A tyrosine on a helix of the target, a cytidyltransferase-like domain-containing protein from Streptococcus, offered its broad aromatic ring to an incoming binder. Near it lay leucines and a valine, bordered by charged side chains and polar loops. The binder was a miniprotein of 65 residues that met this surface with two helices. All structures and binding effects described here came from computation, and none was measured.

Target sequence: MKINSKTAVTFGRFNYFSKGHIYFFEEILKKWEKLVIVCLENSTSDERLDTSDDLLLNVFYKECDANFEKTLLPITTRLEAINIFAKKYPNRVTVTQGGRPENSPNDFNRCFPVSQFDLVFSKDYSKYFDLLRFEAFEKILERKVIAIHPSKYIHNTEIARLSDKKDMFWPEVWNYYKKKGIRV

Starting binder: MRRKTRRQRRENRRKRRKARKFYRILRAQLREARENNGGIYSDEYFDRKQRSLDAQFDAIMEKNA

At the start, the binder's first helix ran from the target's Asp53, past Leu55, Leu56 and Val59, to that tyrosine, Tyr128, and the loop bearing Tyr125 and Ser126. The second helix also covered target Leu55 and formed salt bridges to Glu63 and Asp53. Each mutant was made from, and compared with, the best design so far, called the incumbent.

E32K was predicted to leave the stability of the complex about the same. Glutamate and lysine both packed on target Tyr125 from this first-helix position, suggesting that the contact depended on the side chain's carbon stem more than on its charge. The starting design remained the incumbent.

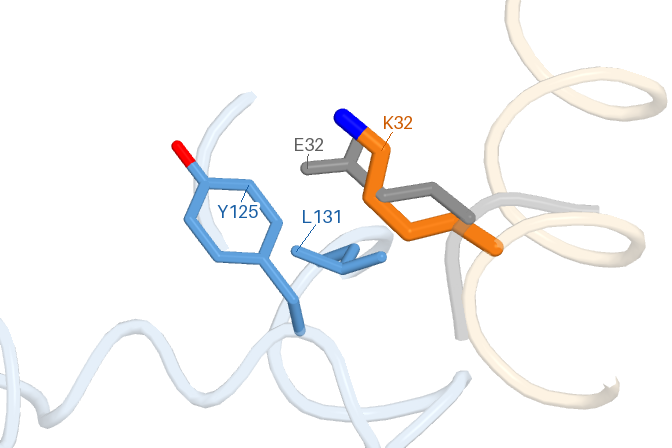
E32K near target Tyr125 and Leu131, with the old side chain gray, the new one orange and target residues blue. In every panel, a dashed line is a polar contact in that particular model; the text counts only contacts that most of the models share.

I40L likewise made no appreciable predicted difference. Ile40, in a binder loop, had no stable contact with the target, whereas leucine reached target Thr157. That added touch brought no evident benefit, and the change was not kept.

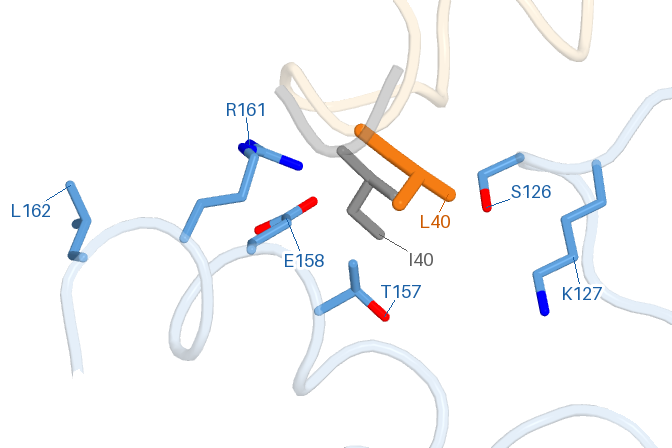
I40L with target residues including Thr157, Arg161 and Leu162.

The pair A19W/E32Y was predicted to destabilize the complex, and the mutant could not be placed reliably on the target. Binder Ala19 had only grazed target Leu55, while Glu32 had rested on target Tyr125. Either new ring might have been too bulky, but their effects could not be separated.

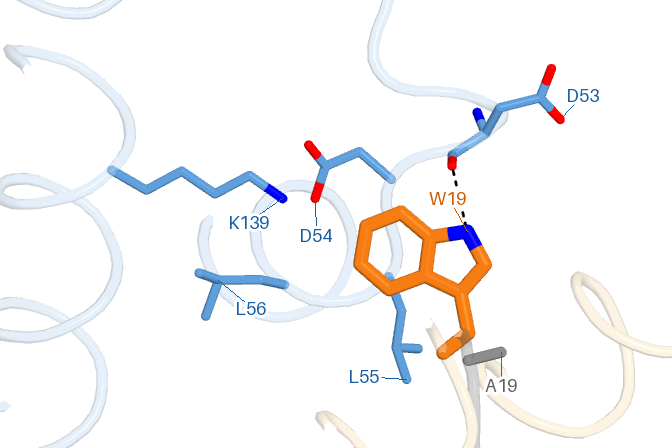
A19W beside target Asp53, Asp54, Leu55 and Leu56.

Q56A was predicted to stabilize the complex and gave a new incumbent. In the binder's second helix, Gln56 had packed on target Asn58 and Val59; alanine only brushed these, along with Leu55 and Lys62. Less contact was therefore no handicap. Alanine favors helices, and it may also have spared the cost of confining a flexible, polar side chain against a valine.

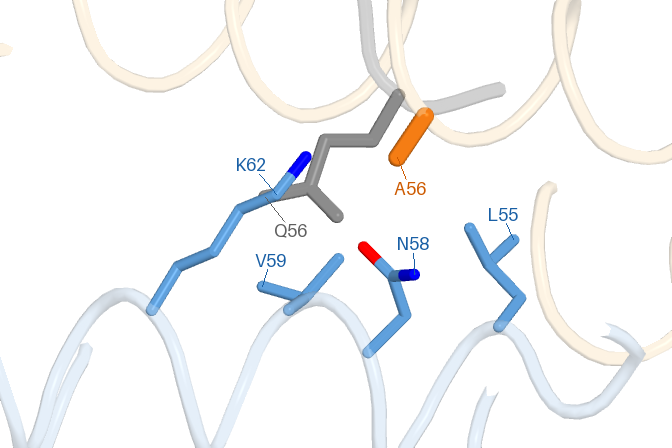
Q56A facing target Leu55, Asn58, Val59 and Lys62.

With I40W/K49H, the prediction was a less stable complex. Tryptophan in the binder loop reached target Ala160. In the second helix, Lys49 had packed on target Glu63 and Tyr128 and formed a salt bridge with the glutamate; histidine kept the tyrosine contact but offered Glu63 a hydrogen bond instead. Losing the charge pair was a plausible cause, although the tryptophan could have contributed. Neither change was kept.

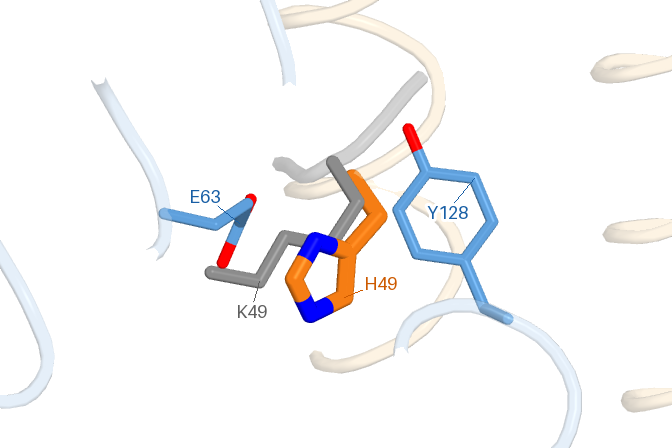
K49H beside target Glu63 and Tyr128.

K63G was predicted to destabilize the complex severely. Near the end of the second helix, binder Lys63 had made a hydrogen bond to target Ser52 and a salt bridge to Asp53. Glycine can make neither side-chain interaction and also tends to loosen helices, which may explain why the mutant had no well-defined binding position.

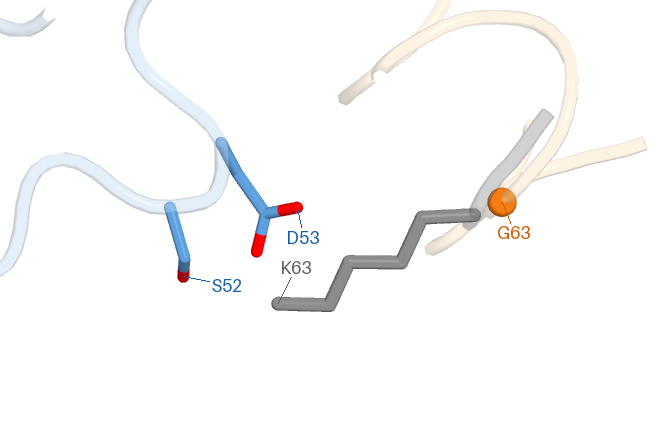
K63G, overlaid on the incumbent's pose, near target Ser52 and Asp53.

Together, L30I/I40Y were predicted to stabilize the complex, and both were carried forward. Isoleucine at binder position 30 packed on target Tyr128, as leucine had, while tyrosine gave loop position 40 a contact with target Leu162. A better fit against the ring or the added hydrophobic contact could have helped, but neither change was tested alone.

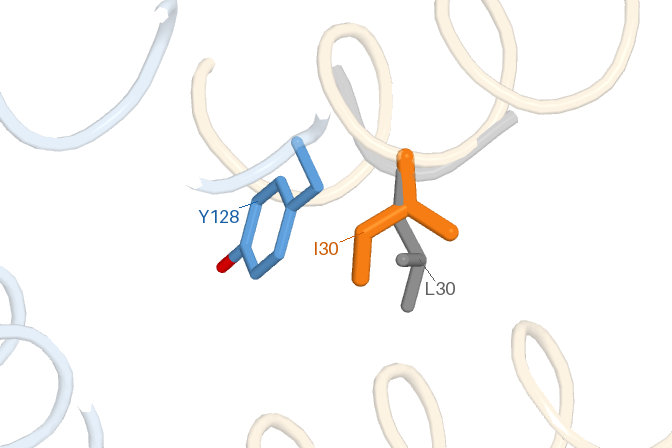
L30I against target Tyr128.

A large predicted destabilization followed K49Y. The new tyrosine still packed on target Glu63 and Tyr128 but could not form the lysine's salt bridge. Binder Arg48 paired with Glu63 instead, and Tyr41 reached target Lys127, yet binder Leu26 lost its contact with target Val59. Together with the histidine mutant, this suggested that position 49 was best served by a slender, positively charged side chain.

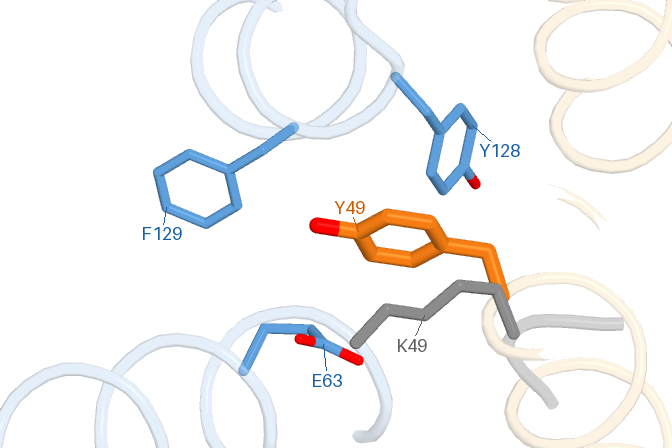
K49Y among target Glu63, Tyr128 and Phe129.

E32Q/A56P was predicted to destabilize the complex greatly, leaving its arrangement uncertain. Binder Glu32 had been packing on target Tyr125 and Leu131, and Ala56 had sat lightly against the target helix around Val59. Proline was the likelier culprit, since it breaks helical hydrogen bonding and position 32 had tolerated lysine, though the pairing left this unproven.

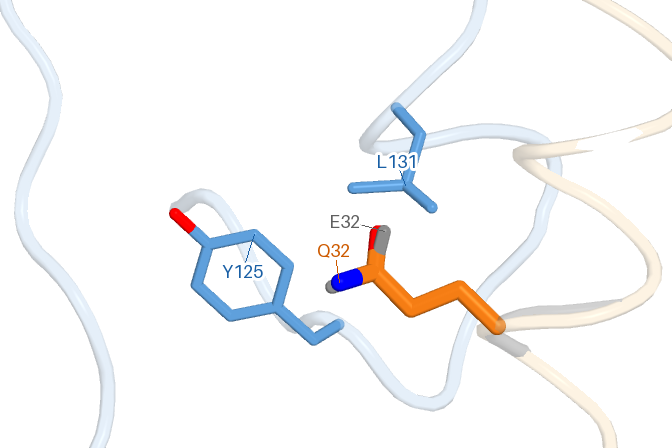
E32Q, overlaid on the incumbent's pose, near target Tyr125 and Leu131.

For N36E, the predicted result was a much less stable complex. Asn36, in the binder's first helix, had packed on target Tyr125 and Ser126. Glutamate retained only the serine contact, and farther away binder Leu26 lost target Val59. A longer, charged side chain seemed to fit this loop poorly, perhaps shifting the helix as a whole.

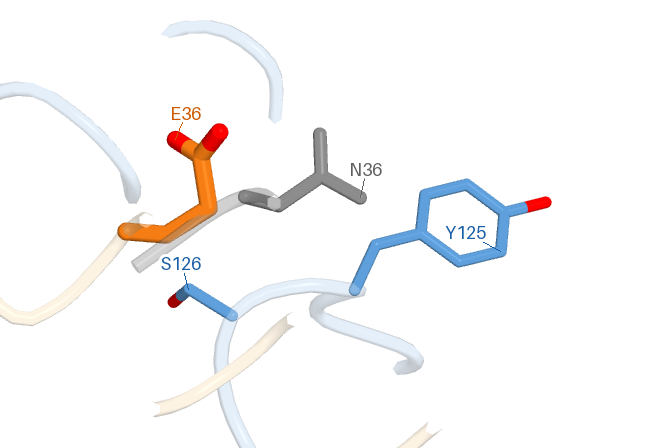
N36E beside target Tyr125 and Ser126.

L26Y was predicted to be strongly destabilizing, and no dependable pose emerged. From the first helix, binder Leu26 had nestled against target Leu55, Leu56 and Val59. Such an aliphatic patch suits leucine, and probably had neither room for a rigid ring nor a ready partner for its hydroxyl.

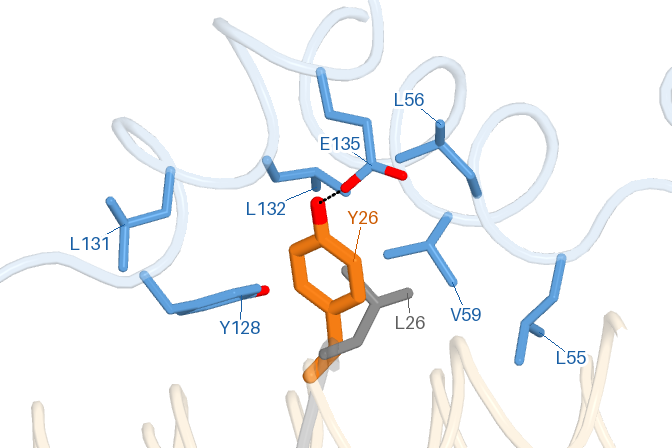
L26Y with target residues including Leu55, Leu56 and Val59.

Q29L was predicted to stabilize the complex, and this mutant became the incumbent. Gln29, in the first helix, had packed on target Tyr128 and Leu131; leucine kept both and added Glu135. Binder Ile25 also reached Glu135, and Phe22 traded target Leu55 for Lys139, while binder Ile60 lost target Asp53. The gain plausibly came from replacing a polar amide with a hydrophobic group against the ring and its neighboring leucine.

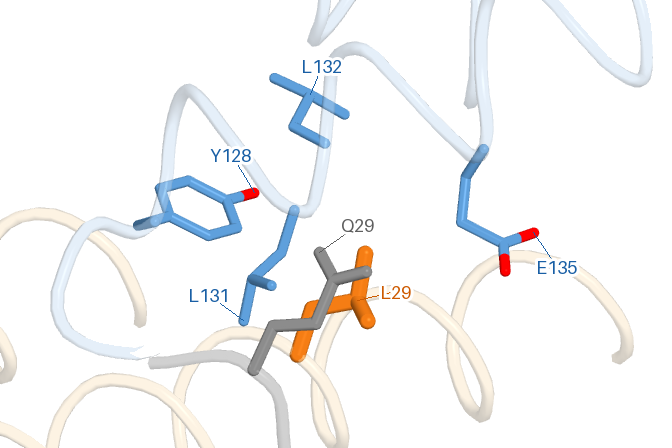
Q29L facing target Tyr128, Leu131, Leu132 and Glu135.

K18P had essentially no predicted effect on stability and was not adopted. Binder Lys18 had lain close to the like charge of target Lys139; proline made no lasting contact, and binder Leu26 lost target Leu55. Relief of repulsion may have been offset by a proline in the first helix, or neither may have mattered much.

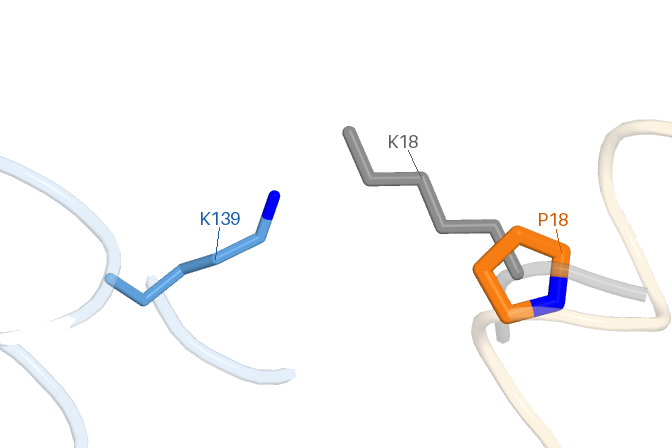
K18P near target Lys139.

A33Q was predicted to destabilize the complex. Ala33, in the first helix, had packed on target Tyr128, and glutamine did so too while adding a hydrogen bond to the backbone of target Ser126. Binder Phe22, Leu29 and Ile60 gained contacts, but Lys49 stopped packing on target Glu63. The new bond apparently did not repay the cost of accommodating a larger side chain, so alanine stayed.

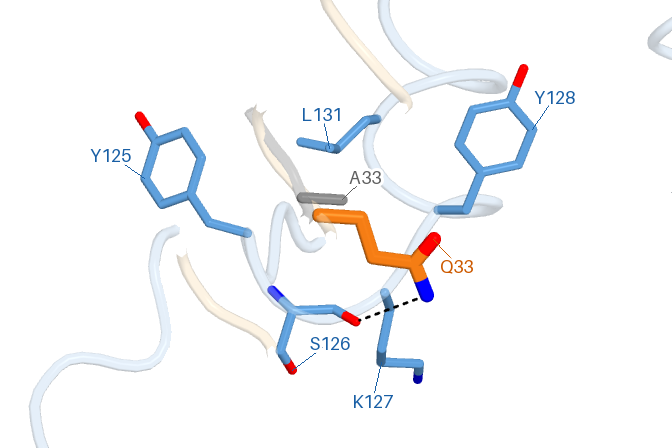
A33Q beside target Ser126, Lys127 and Tyr128.

The predicted destabilization was large for I30V/A33R. Valine kept binder position 30 on target Tyr128, and arginine bonded to the Ser126 backbone while packing along target Ser126, Lys127 and Tyr128. Despite gains for binder Tyr23 and Ile60, Asn36 lost both target Tyr125 and Ser126, and Glu32 lost target Leu131. Arginine may have wedged the helix away from the loop, although the smaller valine could have shared the blame.

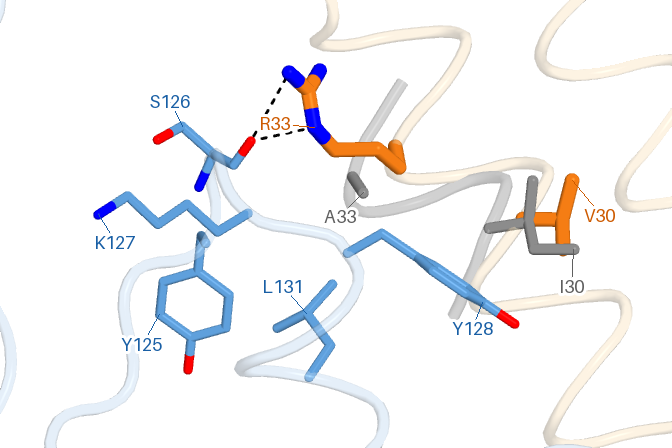
A33R and I30V around target Ser126, Lys127 and Tyr128.

On its own, A33H was predicted to destabilize the complex sharply. Where alanine had touched target Tyr128, histidine also packed on Ser126 and Lys127 and made the same backbone hydrogen bond. Binder Phe22 and Leu29 gained contacts, but Asn36 lost target Ser126 and Lys49 no longer packed on target Glu63. Every larger residue tried here had gained that bond and fared worse, which pointed to a shortage of space.

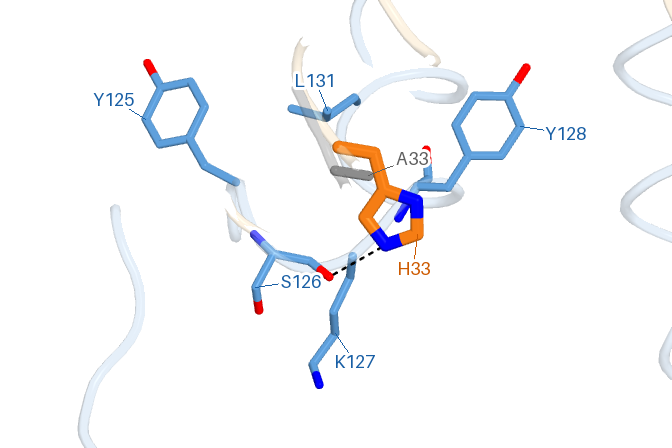
A33H against target Ser126, Lys127 and Tyr128.

A19M/L29F was predicted to make the complex far less stable. Methionine packed on target Asp54 and Leu55, where alanine had scarcely made contact, and phenylalanine added target Leu132 to the partners of binder Leu29. Binder Ala33 gained target Lys127, but Ile25 lost target Glu135 and Asn36 lost target Tyr125. Extra bulk may have displaced the first helix, though neither change could be singled out.

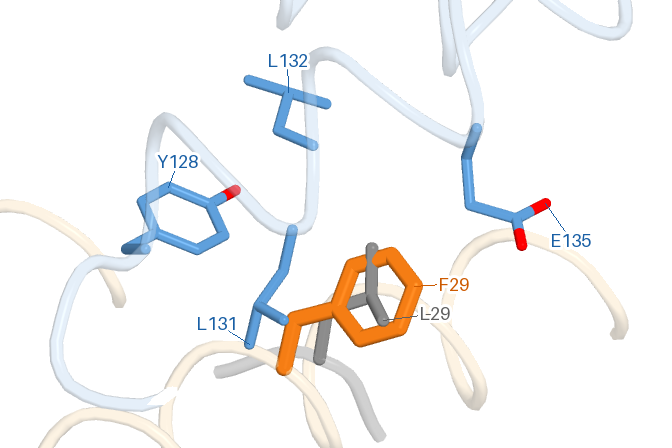
L29F facing target Tyr128, Leu131, Leu132 and Glu135.

The best design overall carried Q29L/L30I/I40Y/Q56A. It was predicted to form a far more stable complex than the starting binder, with a confidently modelled interface.

Final binder: MRRKTRRQRRENRRKRRKARKFYRILRALIREARENNGGYYSDEYFDRKQRSLDAAFDAIMEKNA

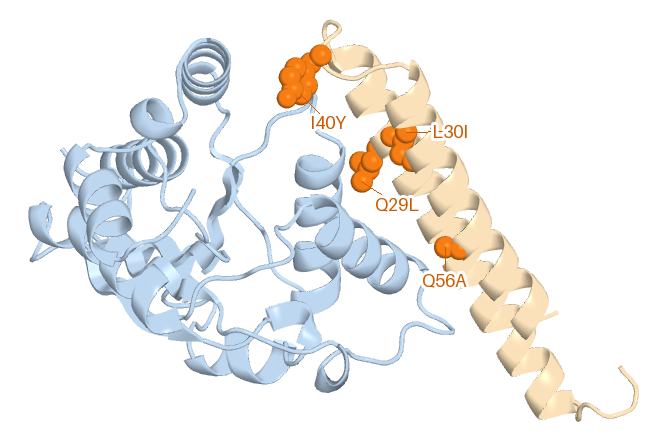
The final complex, with the target pale blue, the binder pale orange and the changed side chains as orange spheres.

For this target, the predictions favored a closely fitted hydrophobic center. Binder Leu26 covered target Leu55, Leu56 and Val59, supported by Phe22, Leu53, Phe57 and Ile60, which were never varied. Around target Tyr128, the preferred set was leucine at binder position 29, isoleucine at 30 and alanine at 33, and alanine also suited position 56. Tyrosine at 40 was favored only in company with Ile30, and had no steady contact in the final model.

At the edges, the predictions favored binder Lys49 opposite target Glu63, Lys63 at target Ser52 and Asp53, and the short, neutral Asn36 against target Tyr125 and Ser126. The untested binder residues Lys15 and Asn64 also engaged target Asp53, while positions 18 and 32 each tolerated a loss or reversal of charge. The changes to avoid were rings at 26 or 49, larger residues at 33, glutamate at 36, glycine at 63 and, less certainly, proline at 56 or bulk at 19 and 29. Added contacts alone were a poor guide, since several mutants gained them while disturbing the fit elsewhere.